Substitutions in a minibinder against ribonuclease 3

An isoleucine on an exposed β-strand marked the center of this site on ribonuclease 3, a double-stranded RNA nuclease from Alphaproteobacteria. Beside the strand ran a helix bearing two adjacent arginines, and an 89-residue minibinder was modelled across both. All structures and binding effects here came from computation rather than experiment.

Target sequence: MAALLGYTFRNRDLLKSALTHGSGSKGNTTTTYERLEFLGDRVLGLVIAEELYVRNPRKAEGALAQNFSLLVRAEACAEAARDLGISEHIRVGLKEKAQGMTNQTVILGDVMESILGAIYLDGGLEPARSLIMRLWEERLSSGTLLVKDAKSFLQEWALALGKAIPDYRIVSREGPDHSPSFTIAVTVEGFAEAIASAPSKRHGEQLAAEAFLRREKIRK

Starting binder: MKRKLDIDLEEFLLDEDEEFEEVELEVGKDENGEPKFTVEAIQDEYGLVLADFYNKKGKPVLAIAATRKAILRFLRNHAKDYGLENVLQ

In silico complex, binder last:
């Protein structure tokens, strides 16, 4: 566990609590991760907000806030937890383990934050910052993190209208193998297509969803 | 603030160095020389262009998010598939 985190706990009970879901405890919420998650959310928020401020001196508060939301939301925390490899260490009840709870986005995200809270209490801000920087650096440095998660938004919007989920397809792939350009189309029933070109399929899909949302004026 | 431009879409897309915030163009000539489409475009701080194409009735036809070069290439190769074959006149 210390090798995964890059941190050795002085108080191992903090680590145990950070990894313990309510179903893995006999009703004692002070031995589960919820209180640590509350604290860890603020620890993550502080570090990410500071990095956005320092790295983006010309961006207005609204742009910083938008990027902040994308970086600290449950999906980002769950991705960080998956990169860390902590799923098998999460303590849940036997029923919940059989249901695959330790792989759920919400649970992984909660545990990621609870670990940060536990490290903060045990070792202070700097070891928590070090772990955050290791897991978030690519997301902080990528221009694609400045784009809202348009694919998820579009899917939720389409489902709320009673439509099928958006359909993405590759229209073309061009350019040399070392610098490809993918042209992606997204289709939602009853609406005109949106197209994007990008260096990767994943980026193209996000941009196509972005184009769709902007044209339909359904972004917030 | 949207600037209405009175230039060809191809001319607009070829000017890769011109920065803009938001523009509108009327494009694609019919048999009478009247524009068939309106294009609304914005450019982000990284130079990516989001362009929305509307027909004469104001209905969306296509949305594209790409560099100007990539938009121009896409329209040259695929505009016919979207009913936009005249758009680069």
């Amino acid at each position: 566990m210390a090798a995964l985190l890059g941190y050795t706990f002085r108080n191992r009970d903090l680590l145990k609590s950070a990894l313990t879901h309510g179903s893995g405890s006999k009703g004692n919420t002070t031995t589960t991760y919820e209180r640590l998650e509350f604290l860890g959310d603020r620890v993550l928020g502080l570090v990410i907000a500071e990095e956005l401020y320092v790295r983006n001196p010309r961006k207005a508060e609204g742009a910083l806030a938008q990027n902040f939301s994308l970086l600290v939301r449950a999906e980002a925390c769950a991705e960080a937890a998956r990169d860390l490899g902590i799923s098998e260490h999460i303590r849940v009840g036997l029923k919940e383990k059989a249901q695959g709870m330790t792989n759920q986005t919400v649970i992984l995200g909660d545990v990621m934050e609870s670990i940060l809270g536990a490290i903060y209490l045990d070792g202070g801000l700097e070891p928590a910052r070090s772990l955050i920087m290791r897991l978030w650096e690519e997301r902080l440095s990528s221009g694609t993190l400045l784009v809202k998660d348009a694919k998820s938004f579009l899917q939720e919007w389409a489902l709320a209208l009673g439509k099928a989920i958006p359909d993405y397809r590759i229209v073309s792939r061009e350019g040399p193998d070392h610098s490809p350009s993918f042209t992606i189309a997204v289709t939602v029933e009853g609406f005109a297509e949106a197209i994007a070109s990008a260096p990767s399929k994943r980026h193209g899909e996000q941009l196509a969803a972005e184009a769709f949302l902007r044209r339909e004026k359904i972004r917030k | 603030m949207k600037r209405k431009l009175d230039i060809d879409l191809e001319e607009f897309l070829l000017d890769e160095d011109e920065e803009f915030e938001e523009v509108e163009l009327e494009v694609g000539k019919d048999e009478n020389g009247e524009p068939k489409f309106t294009v609304e475009a914005i450019q982000d701080e990284y130079g990516l262009v989001l362009a929305d194409f509307y027909n004469k009735k104001g209905k969306p036809v296509l949305a594209i998010a790409a560099t100007r070069k990539a938009i121009l290439r896409f329209l040259r190769n695929h505009a016919k598939d979207y009913g936009l074959e005249n758009v680069l006149q």

The isoleucine, target I195, lay against binder L62, I64 and F74. The binder's fifth strand paired with the target strand through backbone hydrogen bonds from A63 and A65, while its fourth strand faced the target arginines, R214 and R215. Each mutant was compared with the reference, meaning the best design up to that point, initially the starting binder.

A65L, in the binder's fifth strand, was computed to be strongly favorable and became the reference. Alanine had offered backbone hydrogen bonds to target I195 and S197. Leucine kept these and also reached L207, E210 and A211 on the target helix, probably filling space that a methyl group had left open. Binder L50 gained contact with target A211 as binder A63 lost it.

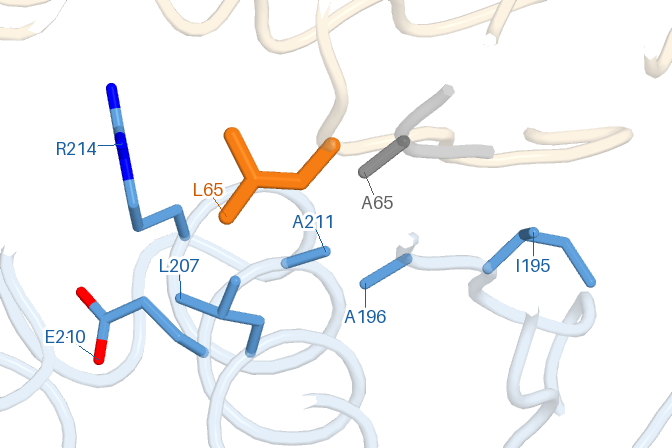
A65L near target I195, L207, E210 and A211, with the old side chain in gray, the new one in orange and target residues in blue. Throughout, dashed lines are the polar contacts of just the one model drawn; the text counts only contacts that most of the models share.

D52N, in the fourth strand, was computed to be favorable and was carried forward. Both side chains rested against target R215, so the contacts did not explain the gain. Aspartate might seem the natural partner for arginine, but it had formed no salt bridge here.

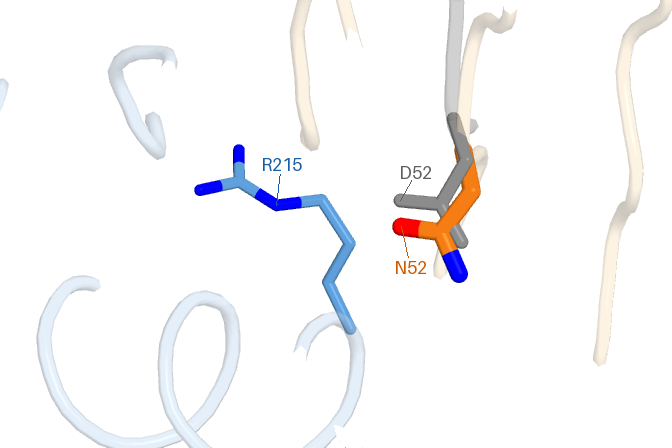
D52N beside target R215.

On the same strand, L50M came out as unfavorable in the computation, and leucine stayed. Methionine retained the contacts with target A211 and R214 and added R215, while binder D44 gained a salt bridge to R214. These additions did not account for the result, though ordering a more flexible side chain may have carried a cost.

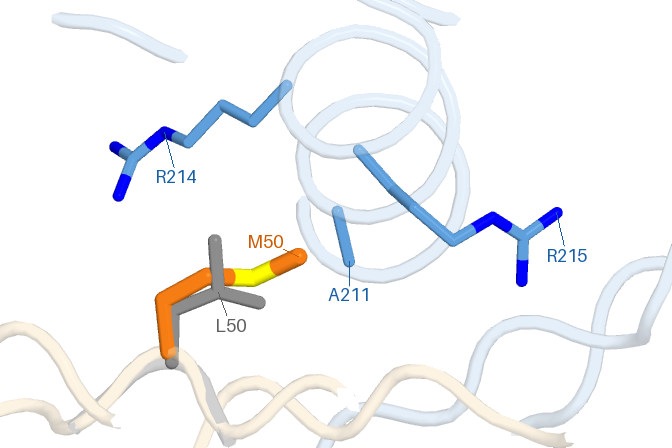
L50M with target A211, R214 and R215.

I42Q, in the third strand, was computed to be neutral and was not kept. Isoleucine had only grazed target R214, whereas glutamine hydrogen-bonded to it. The new bond may have done little more than replace bonds to water.

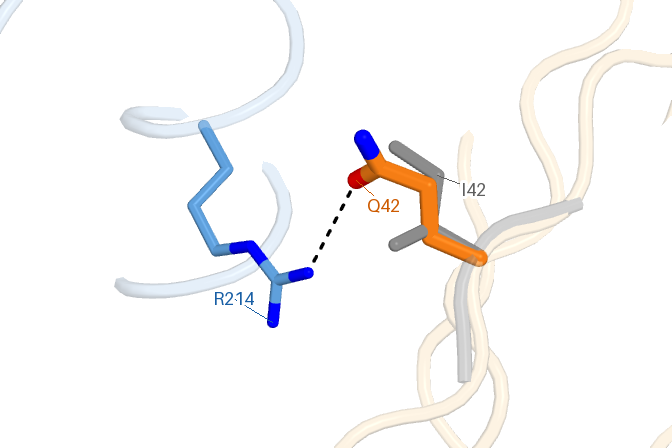
I42Q next to target R214.

A63E was computed to be strongly unfavorable and was set aside. Alanine sat in the paired fifth strand, bonded through its backbone to target E193 and I195 and tucked against A194 and R215. With glutamate, no reliable bound arrangement emerged. A long, charged side chain probably could not fit without disturbing the pairing.

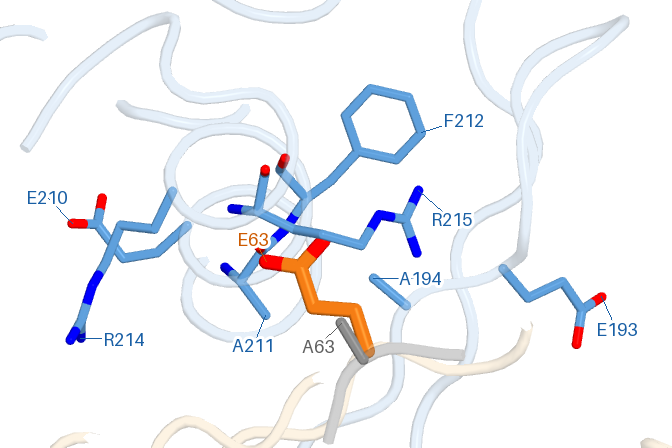
A63E among target E193, A194, A211 and R215.

The loop substitution Y46Q made no appreciable computed difference, leaving the reference unchanged. Tyrosine had no persistent target contact in this reference, and glutamine merely brushed target K59 and G143, so there was apparently little to lose or gain.

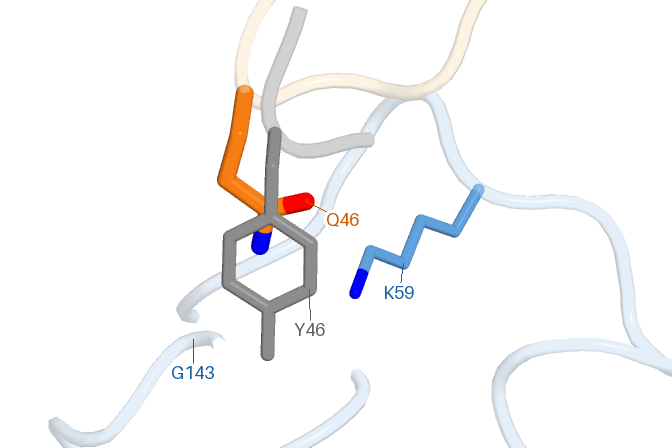
Y46Q near target K59 and G143.

For L50W, the computed effect was strongly unfavorable, and the mutant was dropped. Tryptophan touched target R214 and R215 but gave up leucine's contact with A211. Binder N52 also lost target R215, and binder L65 lost target E210, suggesting that the bulky ring displaced its neighbors.

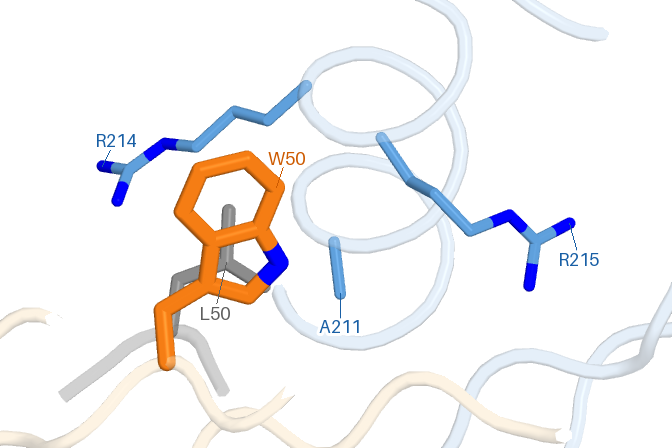
L50W with target A211, R214 and R215.

A63Q was computed to be strongly unfavorable, so alanine remained. Its strand pairing and snug fit against target A194 and R215 gave way to a complex that could not be modelled with confidence. Because neutral glutamine fared like glutamate, size seemed a likelier cause than charge.

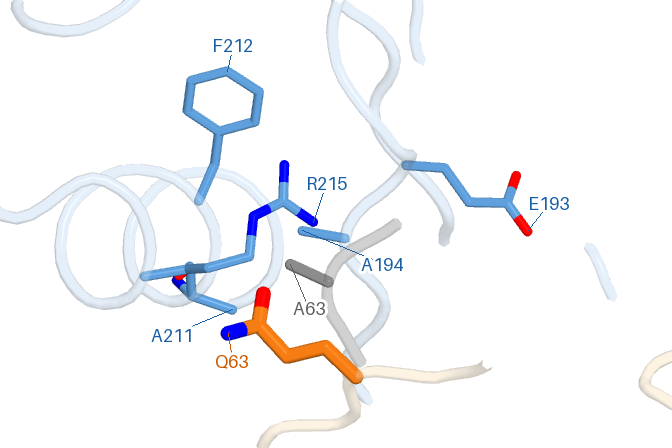
A63Q among target E193, A194, A211 and R215.

L50Q was computed to be favorable and joined A65L and D52N in the reference. Glutamine preserved leucine's contacts with target A211 and R214 and added a hydrogen bond to the A211 backbone. Its amide probably suited a spot that offered a backbone carbonyl but limited room. Elsewhere, binder D44 gained a salt bridge to target R214, and binder Y46 reached target L145. Binder L65 exchanged target L207 for R214 and lost its backbone bond to target S197.

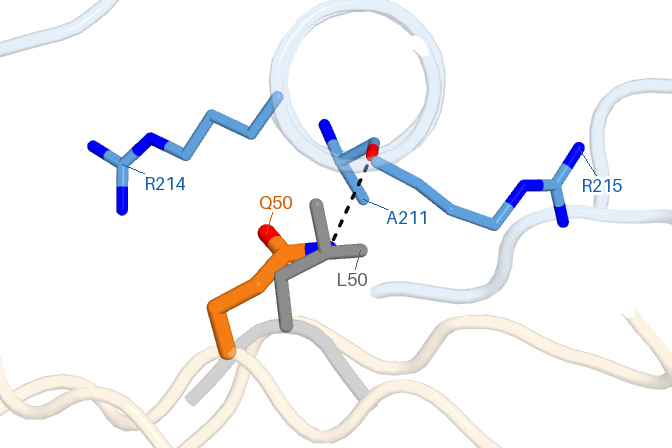
L50Q with target A211, R214 and R215.

With L65W, the computed outcome was strongly unfavorable, and leucine was retained. It had fitted against target E210, A211 and R214 while its backbone bonded to I195. The tryptophan mutant had no dependable placement on the target. Taken with A65L, this suggested a space larger than alanine could fill but too small for an indole ring.

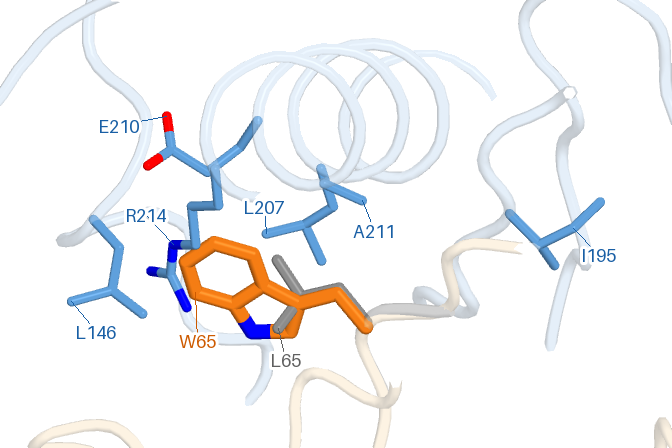
L65W amid target I195, L207, E210, A211 and R214.

R73K, in the binder's second helix, was computed to be neutral and was not adopted. Lysine maintained arginine's salt bridge to target E174 and also lay against that residue. Either positive side chain appeared to serve.

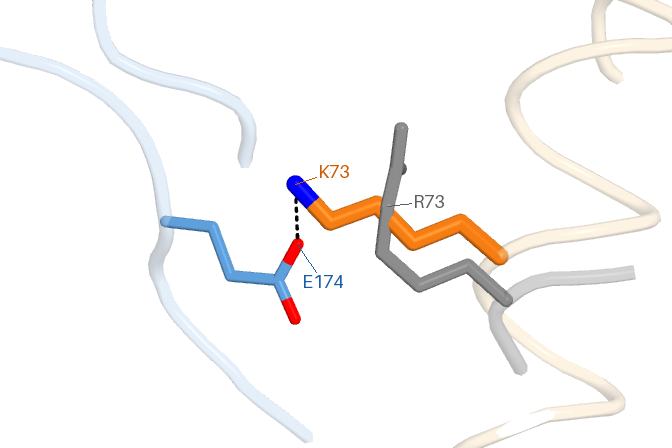
R73K opposite target E174.

Q50E was computed to be strongly unfavorable, and the reference stood. Glutamate still touched target R214 but lost both the contact and the hydrogen bond with A211, and binder L65 parted from R214. Although nearly the same shape as glutamine, charged glutamate cannot donate a hydrogen bond to a carbonyl. Leucine had lacked that bond too, so placing a negative charge near the target backbone probably added a penalty of its own.

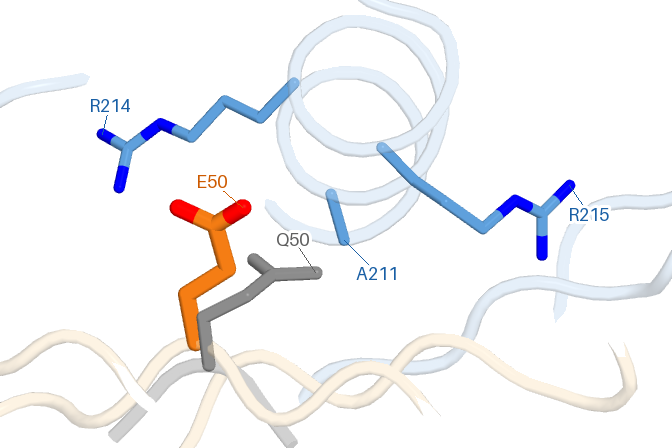
Q50E with target A211, R214 and R215.

Y46F left predicted binding about where it was and was not carried forward. In this reference, tyrosine hydrogen-bonded to target K59 and leaned on K59 and L145. Phenylalanine, lacking the hydroxyl, met target L146 instead, while binder L65 regained target L207. The exchange appeared to be roughly even.

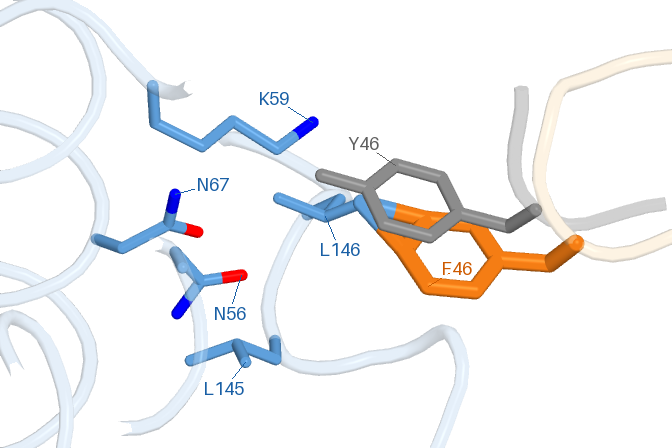
Y46F near target K59, L145 and L146.

In the second helix, N77D was computed to be neutral, and asparagine stayed. A marginal contact with target E174 became a close approach of two negative charges. Any repulsion was apparently small, perhaps softened by water or by nearby binder R73.

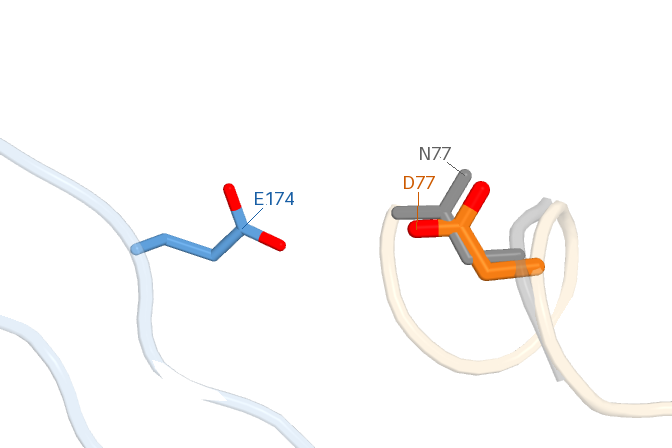
N77D beside target E174.

E45L, a loop substitution, was computed to be neither favorable nor unfavorable and was left out. The salt bridge to target K59 was replaced by leucine contacts with target N56, K59 and N67, and binder Y46 shifted from target L145 to S142. The added packing may have offset the lost charge pair.

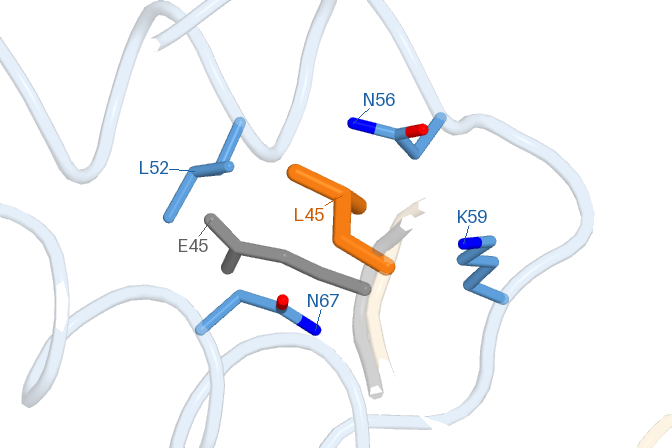
E45L near target N56, K59 and N67.

Q50Y was computed to be strongly unfavorable, so glutamine was kept. Tyrosine hydrogen-bonded to the backbone of target R215 as well as A211, and binder L65 recovered its links to target S197 and L207. However, target R214 lost its salt bridge with binder D44 and its contact with binder L65. The contacts alone did not explain so large an effect, but the tryptophan result also suggested a poor fit for aromatic bulk here.

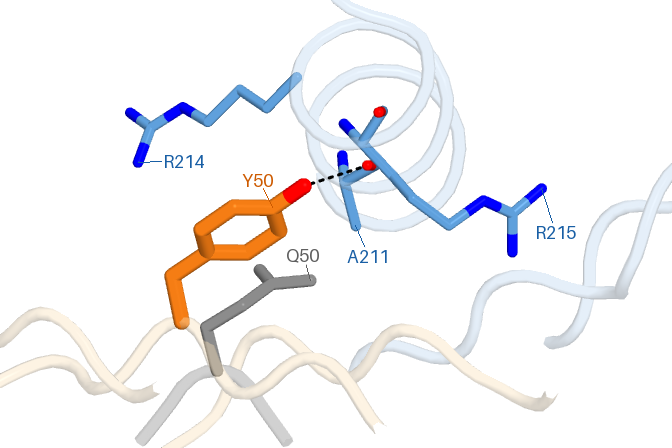
Q50Y with target A211, R214 and R215.

V61I, in the fifth strand, had an essentially neutral computed effect and did not replace the reference. Both side chains only skimmed target A192 and E193, so the extra carbon probably found little to engage. Binder L65 regained target L207, while binder Y46 lost target L145 and binder Y82 lost a hydrogen bond to target R169.

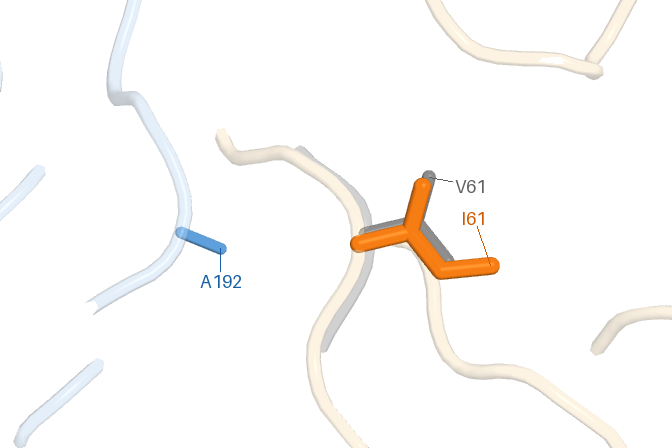
V61I next to target A192.

The best design overall was L50Q+D52N+A65L. It was computed to be far more favorable than the starting binder, and its interface was predicted with confidence.

Final binder: MKRKLDIDLEEFLLDEDEEFEEVELEVGKDENGEPKFTVEAIQDEYGLVQANFYNKKGKPVLAILATRKAILRFLRNHAKDYGLENVLQ

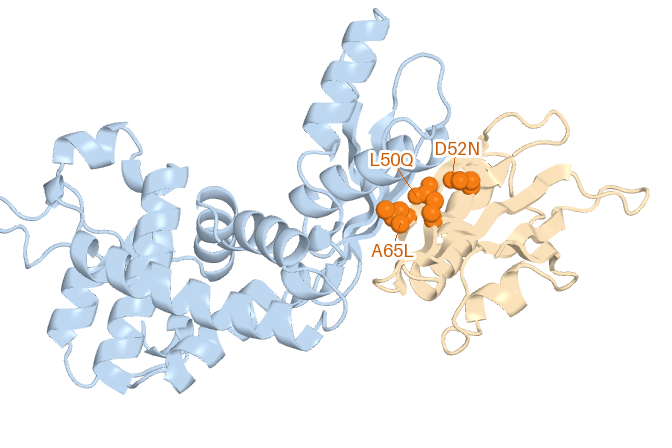
The whole final complex, with the target in pale blue, the binder in pale orange and the side chains of L50Q+D52N+A65L as orange spheres.

Taken together, the predictions favored a binder strand paired with the backbone of target E193 and I195, with side chains sized to the neighboring helix. That meant a small alanine at binder position 63 and a medium aliphatic leucine at 65, against target E210, A211 and R214. On the adjacent binder strand they favored neutral amides: glutamine at 50, donating a hydrogen bond to the target A211 backbone, and asparagine at 52, against target R215.

Around this center, binder L62, I64 and F74 covered target I195, binder H78 met target V171, and binder Y82 bonded to target R169 and E193, although none of these positions was varied. Either arginine or lysine at binder position 73 suited target E174, and binder positions 42, 45, 46, 61 and 77 tolerated the substitutions tried. The predictions argued against long side chains at 63, tryptophan at 65, and methionine or large aromatics at 50. They also disfavored acids in place of the amides at 50 and 52, despite the nearby target arginines.